User: The target is a 3-hydroxyacyl-ACP dehydratase from a Bacteroidales bacterium, and the binder is a nanobody.

Target sequence: MLKDDFYSLVEGTCDTEGNYLCKLRLNASHEIYQAHFPGNPITPGACIVQIAKELSELMIDKSIIITEIKNLKFIHVIVPHEFPEVNFQLALTRKEEDEIFSAKVLVFAGEMVFAKCNFCYLTIRG

Starting nanobody: EVQLQASGGGLVQAGGSLRLSCAASRSIVGKRNMGWYRQAPGKQRELVASILSTGFTMYPDSVKGRFAISRDNAENTVYLQMNSLKPEDTAVYYCNTPPFILGPFWGQGTQVTVSS

Here is the predicted structure of the unmutated complex.
């Protein structure tokens, strides 16, 4: 789990339709950045997907299992020194009849778009 | 399962304040995400404040800076402080968990009327 270690949620907005805008602060001193890469820290793509998963779990108040990743694009690298705060826009949809859940994620700061990720997921019931 | 009772509504002049309370029948405050919603006549119900189980709060732009959600875990109660009220805030206010937990049960709401 990366929450409150690799990043922290500092601000957010929401609506009743499952849309969330989350502002995160990245921990530029984290050991992941020392490993990726010494002297040239960049945010790994796997961390972006993990953050999107953790934020989705937080907003729906349930654990999820990602069943399929669709349309994953890494557009610009996130250098934590240059972009210490980034936004994750999450559009979470739920189809109770089919129990098919999806997330559309946009990662950006100002006009700079870093990544787009769509995934399908299941919730852990009970 | 869980019953939520909203109270504290009333008539207030524009620019005024009200504090709403939401008492839960089971110990869920501090363990589950909670939210305040409102519905004006002829309008769809909308979220106006959310407090996550972690204590993190979120607001739509229409009320950000004017409304504050808080909780008292020991009293199993969630609050909504509404400041700088406007006539467009007139609505029945409800508390609930996000739709993924309680489904469609909204319980009893409390009427807030803001006069100009």
């Amino acid at each position: 789990m990366l929450k409150d270690d690799f990043y922290s949620l500092v601000e957010g907005t929401c609506d009743t339709e499952g849309n969330y805008l989350c502002k995160l602060r990245l921990n530029a001193s984290h050991e992941i950045y020392q490993a990726h890469f010494p002297g040239n820290p960049i945010t790994p793509g796997a961390c972006i997907v993990q953050i999107a998963k953790e934020l989705s779990e937080l907003m729906i108040d349930k654990s999820i299992i990602i069943t399929e990743i669709k349309n994953l694009k890494f557009i610009h690298v996130i250098v934590p020194h240059e972009f210490p705060e980034v936004n994750f826009q999450l559009a979470l949809t739920r189809k109770e009849e089919d129990e098919i859940f999806s997330a559309k994620v946009l990662v950006f700061a100002g006009e700079m778009v870093f990544a787009k990720c769509n995934f399908c997921y299941l919730t852990i019931r009970g | 399962e869980v019953q939520l009772q909203a109270s504290g509504g009333g008539l207030v002049q524009a620019g005024g304040s009200l504090r709403l309370s939401c008492a839960a029948s089971r110990s869920i405050v501090g363990k589950r995400n909670m939210g305040w919603y409102r519905q004006a006549p002829g309008k769809q119900r909308e979220l106006v404040a959310s407090i996550l189980s972690t204590g993190f709060t979120m607001y739509p732009d229409s009320v950000k800076g004017r409304f504050a959600i808080s909780r008292d875990n020991a009293e199993n109660t969630v609050y909504l402080q509404m400041n700088s009220l406007k006539p467009e805030d007139t609505a029945v206010y409800y508390c609930n968990t996000p739709p993924f937990i309680l489904g469609p049960f909204w319980g009893q709401g409390t009427q807030v009327t803001v006069s100009s």

Where do they meet?

Model: The structures and outcomes here come from a structural model, so they are plausible predictions that no measurement has confirmed. Numbering runs sequentially along each chain, without an antibody scheme.

The site includes the target's L9 to D15 strand, the T16 loop, and the helical L58, M59 and I60, followed by D61. In CDR1, binder R32 forms a salt bridge with target D61, while binder N33 hydrogen-bonds to D61 and the backbone of target L58. In CDR2, binder L52 rests on the helix, F56 on the strand, and M58 spans the two. In CDR3, binder F100 meets target I60. From the framework, binder Y37 and L47 lie against target T16, and binder K64 pairs with target E11.

The starting nanobody is the incumbent until a variant outranks it.

User: What does F56W/F100L do to the binder?

Model: The predicted effect is negative. In the incumbent, binder F56 covers target L9, V10 and E11, and binder F100 touches target I60. With a larger ring on the strand and a smaller side chain at the helix, the model finds no reliable docking, so neither replacement can be singled out.

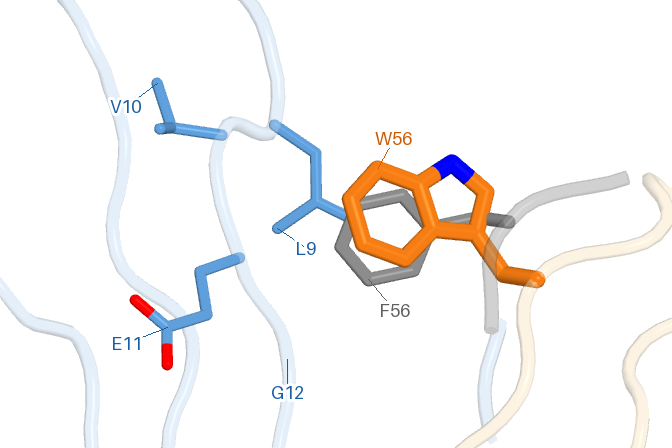
F56W beside target L9, V10, E11 and G12, with the old side chain gray, the new one orange and target residues blue. In every panel, a dashed line is a polar contact in that particular model; the description keeps to bonds found in a majority of the models.

User: What about L52W?

Model: It is predicted to bind far more weakly. Binder L52 in CDR2 nestles against target L58 and M59, and with tryptophan there the complex has no dependable arrangement. The rigid indole is probably a poor fit for a space that suits leucine.

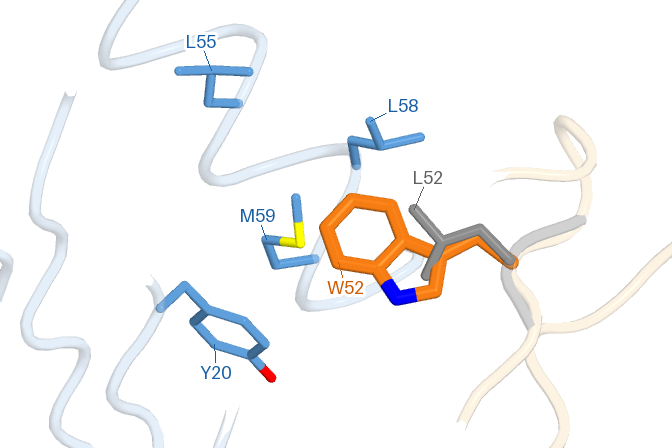
L52W laid onto the earlier design's pose, with target Y20, L55, L58 and M59.

User: And L52Y/Y59H?

Model: Computed binding goes down sharply. Binder L52 again gives up its place on the helix to an aromatic residue, while binder Y59, also in CDR2, only grazes target G12 to C14 in the incumbent. The variant cannot be placed with confidence. The resemblance to L52W points toward position 52, though the histidine may contribute.

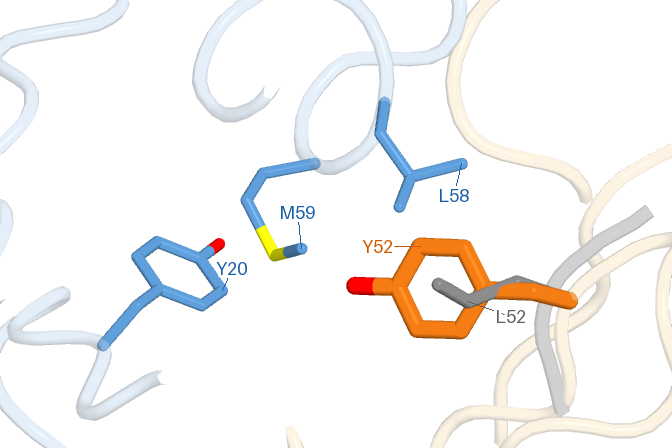
L52Y with target Y20, L58 and M59.

User: How does L102D/P104E fare?

Model: This pair is computed to be favorable and becomes the incumbent. Neither CDR3 position has a lasting target contact beforehand. Afterward, binder D102 brushes target R94, binder E104 stays clear, and binder I101 gains contact with target K62. Added negative charge may suit these basic target residues, but the contacts are too sparse to establish that.

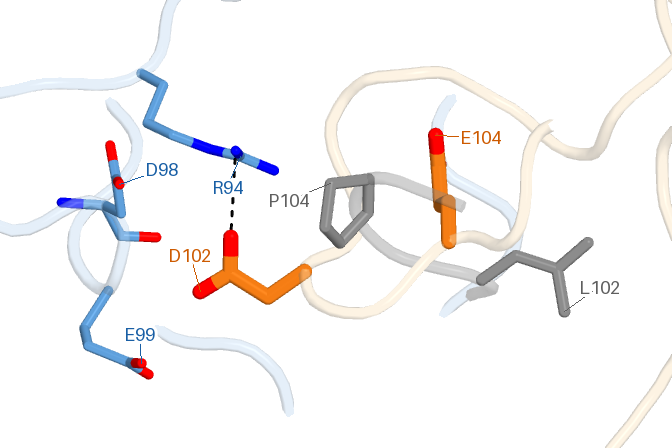
L102D/P104E with target R94, D98 and E99, the old binder laid onto the new pose.

User: What happens with P99S/F100P?

Model: It is expected to be a stronger binder, and both CDR3 replacements are carried forward. In the incumbent, binder F100 lies against target G18, I60, L92 and F101, with a backbone hydrogen bond to target R94. The smaller P100 settles on target Y20, I60 and L92, and the light touch at binder position 99 shifts from target R94 to I60.

Binder I101 leaves target K62, but backbone hydrogen bonds appear from binder L47 to target T16 and from binder Y59 to target C14. Moving the proline along may reshape the loop so the whole nanobody seats better.

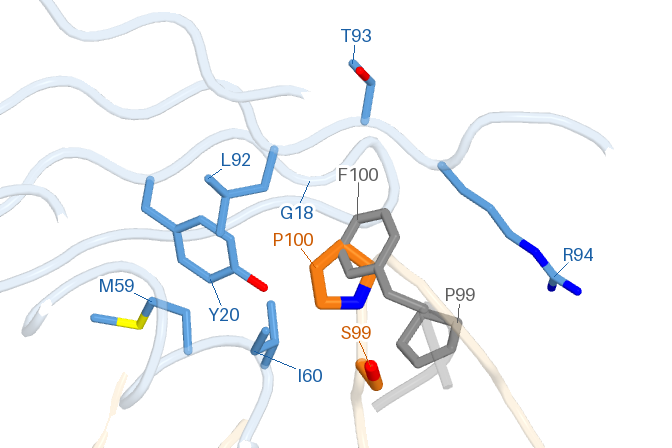
P99S/F100P with target G18, Y20, M59, I60, L92, T93 and R94.

User: What does T54I/P98G give?

Model: Computed binding is essentially unchanged, so the incumbent stays. In CDR2, binder T54 skims target K3 and L58, whereas isoleucine sits firmly on L58. In CDR3, the faint contact of binder position 98 moves from target M59 to D61.

Binder E46, S99 and I101 gain contact with target T16, I60 and L92, respectively. However, the backbone bonds to target T16 and C14 disappear, and binder P100 leaves target I60. The gains and losses seem to cancel.

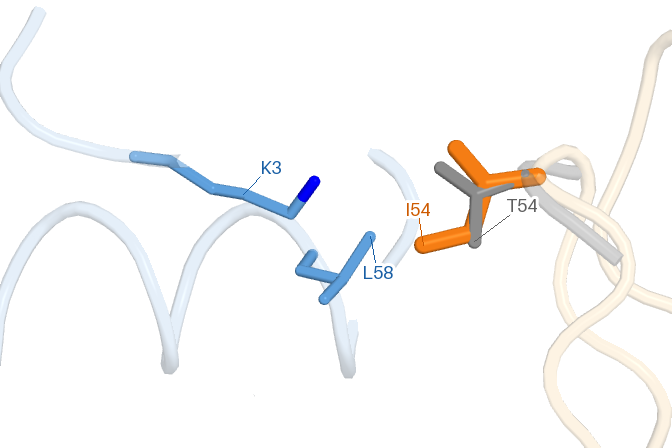
T54I with target K3 and L58.

User: And T57Y/I101L?

Model: The predicted effect is strongly negative. Binder position 57 in CDR2 only grazes target G12 with either side chain. In CDR3, binder I101 contacts target I60 and F101 and makes a backbone hydrogen bond to target R94, while leucine keeps only F101. The backbone bonds to target T16 and C14 also go, as does binder L47's contact with target D15. Isoleucine's branching may fit this nonpolar patch better, but the tyrosine could share the blame.

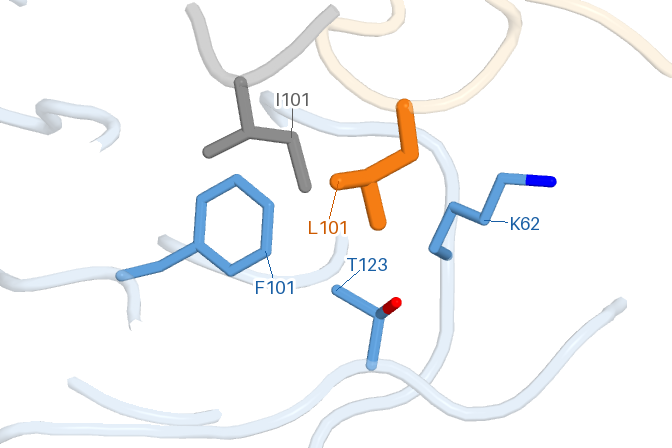
I101L with target K62, F101 and T123, the old binder laid onto the new pose.

User: What about L52I/F56Y?

Model: This variant is expected to be a much weaker binder. In the incumbent, binder L52 meets target L58 and M59, and binder F56 stretches over target L9 to G12. Shifting a branch point and adding a hydroxyl look conservative, yet no convincing complex emerges. These CDR2 contacts may demand precise shapes, although the two effects cannot be separated.

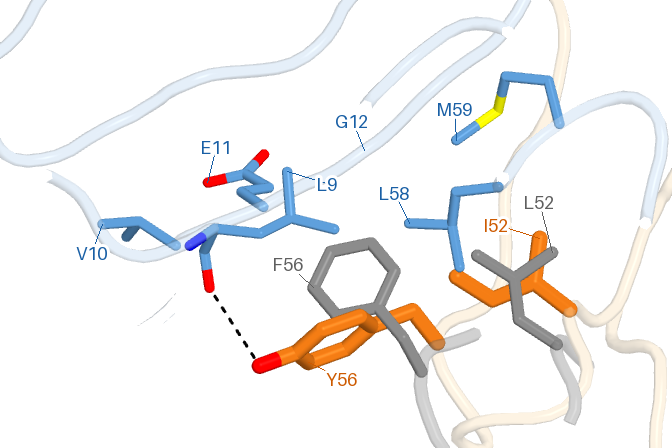
L52I/F56Y with target L9, V10, E11, G12, L58 and M59.

User: What does N33S do?

Model: It is computed to be highly unfavorable. Binder N33 in CDR1 hydrogen-bonds to the backbone of target L58 and M59. Serine keeps the contact and backbone bond with target D61 but loses those links to the helix, probably because it is too short to reach. Farther away, backbone bonds from binder L47 to target T16 and from binder I101 to target R94 vanish, suggesting that the asparagine steadies the wider interface.

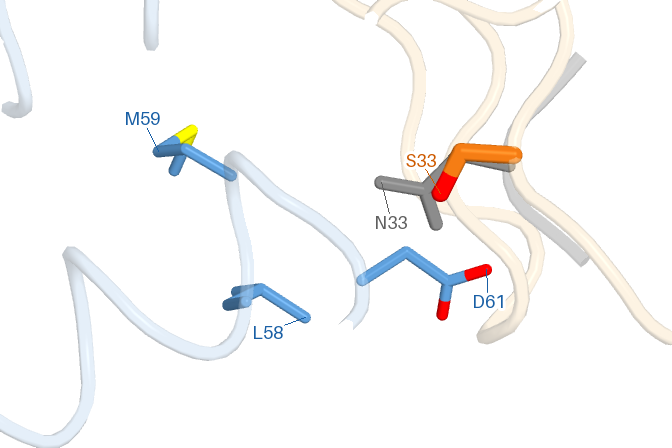
N33S with target L58, M59 and D61.

User: How about D102G?

Model: Computed binding goes up, making this the new incumbent. Binder D102 in CDR3 has a salt bridge with target K62 at this stage, whereas glycine merely brushes target R94. The contacts do not explain the gain. An exposed salt bridge can be worth little because water competes for the charges, and glycine may let the loop turn more comfortably.

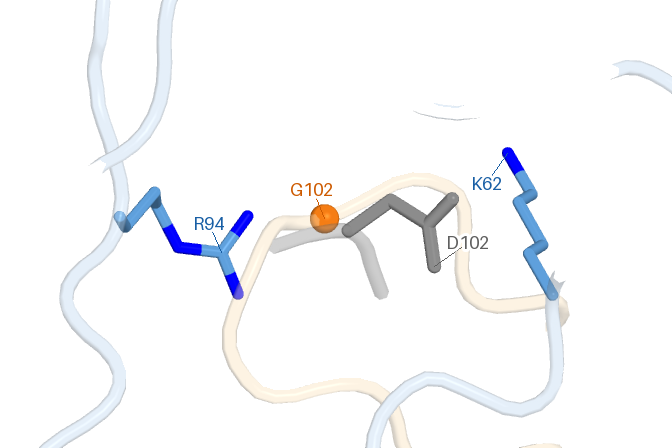
D102G with target K62 and R94.

User: And F56V/E104Q?

Model: The variant is predicted to bind more weakly. Binder F56 spans target L9 to G12, but valine reaches only L9. Binder position 104 stays off the target as either glutamate or glutamine. Lost coverage of the strand is the likelier cause, though removing the charge could matter too.

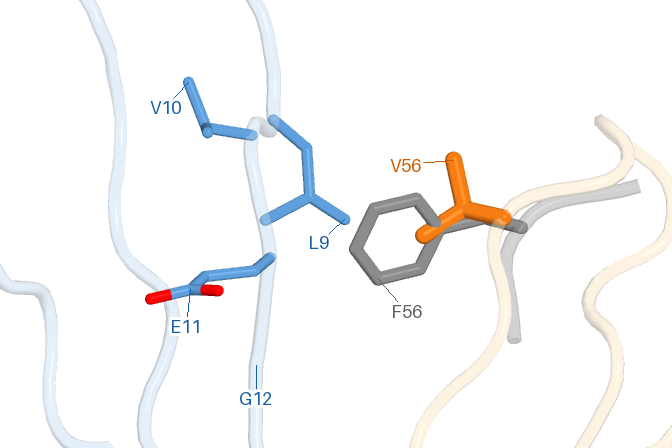
F56V with target L9, V10, E11 and G12.

User: What does P98G do by itself?

Model: Its predicted effect is negative. Binder P98 has no persistent target contact in this incumbent, and glycine only skims target D61. Nearby, however, binder P100 loses target I60 and L92. The rigid proline probably helps hold CDR3 in position, a role that flexible glycine would fill poorly.

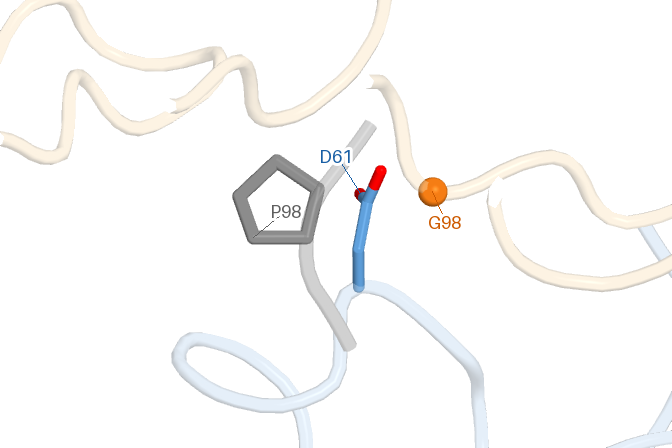
P98G with target D61, the old binder laid onto the new pose.

User: How does Y59W/P100D fare?

Model: Computed binding drops steeply. In CDR2, binder W59 makes a backbone hydrogen bond with target C14, where Y59 has only light contact in this incumbent. In CDR3, binder D100 abandons the proline's contacts with target Y20, I60 and L92 for a backbone bond to target K62, and binder I101 loses target F101. A carboxylate is likely unwelcome on that nonpolar patch, though the tryptophan's effect is not isolated.

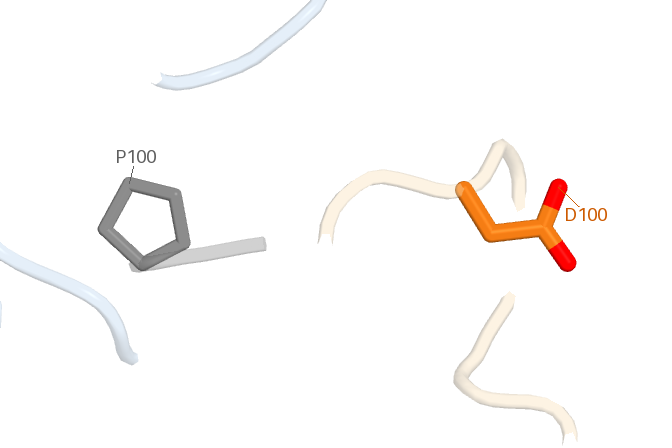
P100D, the old binder laid onto the new pose, with no target residue close enough to draw.

User: What about T57P?

Model: It is predicted to bind more tightly and takes over as the incumbent. Binder position 57 grazes target G12 before and after, and neighboring binder F56 actually loses its contact with G12. The contacts therefore offer no explanation. Proline may stiffen CDR2 in a shape suited to the target's strand.

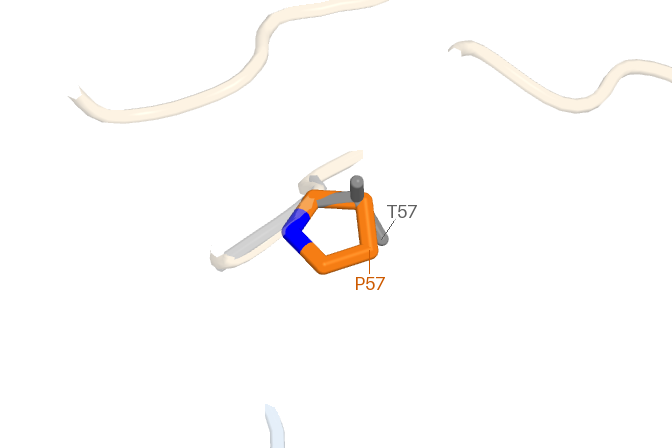
T57P, with no target residue close enough to draw.

User: And T54I/I101P?

Model: This combination is computed to be unfavorable. Binder I54 again rests on target L58, and binder K64 gains close contact with target E11. But binder P101 loses the isoleucine's hold on target I60 and F101, binder P100 leaves target Y20 and I60, and binder L52 leaves target L58. A second consecutive proline may pull CDR3 off its patch, although either replacement could contribute.

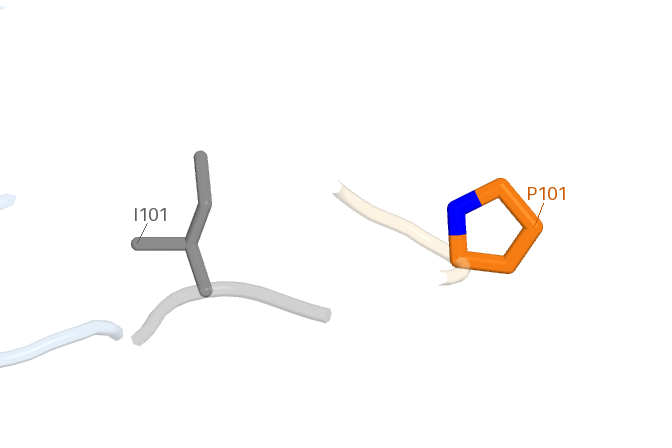
I101P, the old binder laid onto the new pose, with no target residue close enough to draw.

User: What does T54I/P98G do on this incumbent?

Model: Here it is expected to be a weaker binder. Binder I54 firms up the contact with target L58, and binder G98 brushes target D61. Meanwhile, binder P100 loses target Y20 and L92, and binder I101 loses target F101. This resembles the loosening with P98G alone. The same pair is neutral on the earlier incumbent, so its effect appears to depend on the surrounding sequence.

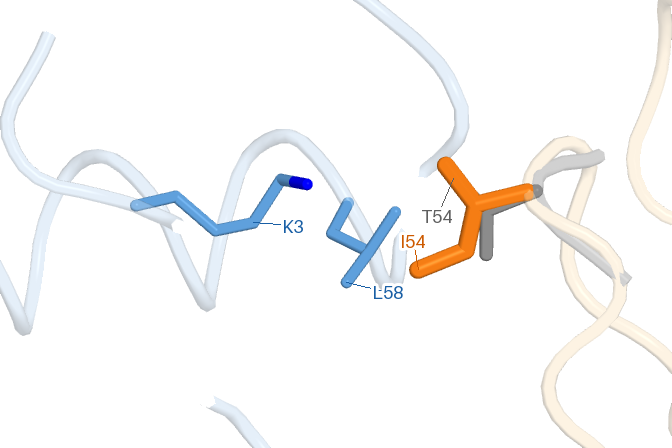
T54I with target K3 and L58.

User: Which design comes out best overall?

Model: The best carries T57P/P99S/F100P/L102G/P104E. It is predicted to bind far more tightly than the starting nanobody, with a confidently modelled interface.

Final sequence: EVQLQASGGGLVQAGGSLRLSCAASRSIVGKRNMGWYRQAPGKQRELVASILSTGFPMYPDSVKGRFAISRDNAENTVYLQMNSLKPEDTAVYYCNTPSPIGGEFWGQGTQVTVSS

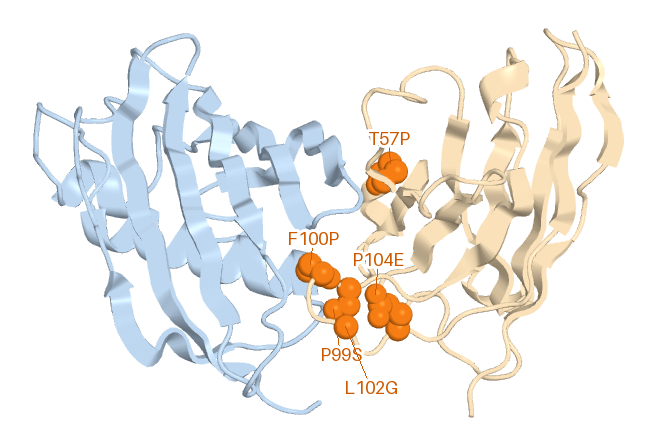
The whole final complex, with the target pale blue, the binder pale orange and side chains that differ from the start as orange spheres.

User: What does this target want from a binder?

Model: At the target's L58 and M59, the predictions favor binder N33 for backbone hydrogen bonds and binder L52 for a close nonpolar fit. Along the target's strand, they favor the plain aromatic ring of binder F56, with binder M58 bridging to the helix and binder L47 and Y59 making backbone bonds to target T16 and C14. Binder R32 and K64 supply positive charges for target D61 and E11, though neither is varied here.

The target patch of Y20, I60, L92 and F101 is best served in the model by the nonpolar binder P100 and I101. Proline at binder positions 57 and 98 and glycine at 102 are also favored, probably for loop shape.

The predictions argue against tryptophan at binder position 52, serine at 33 and glycine at 98. With less certainty, because those replacements come in pairs, they also argue against other departures from binder L52, F56 or I101, and against a negative charge at binder position 100.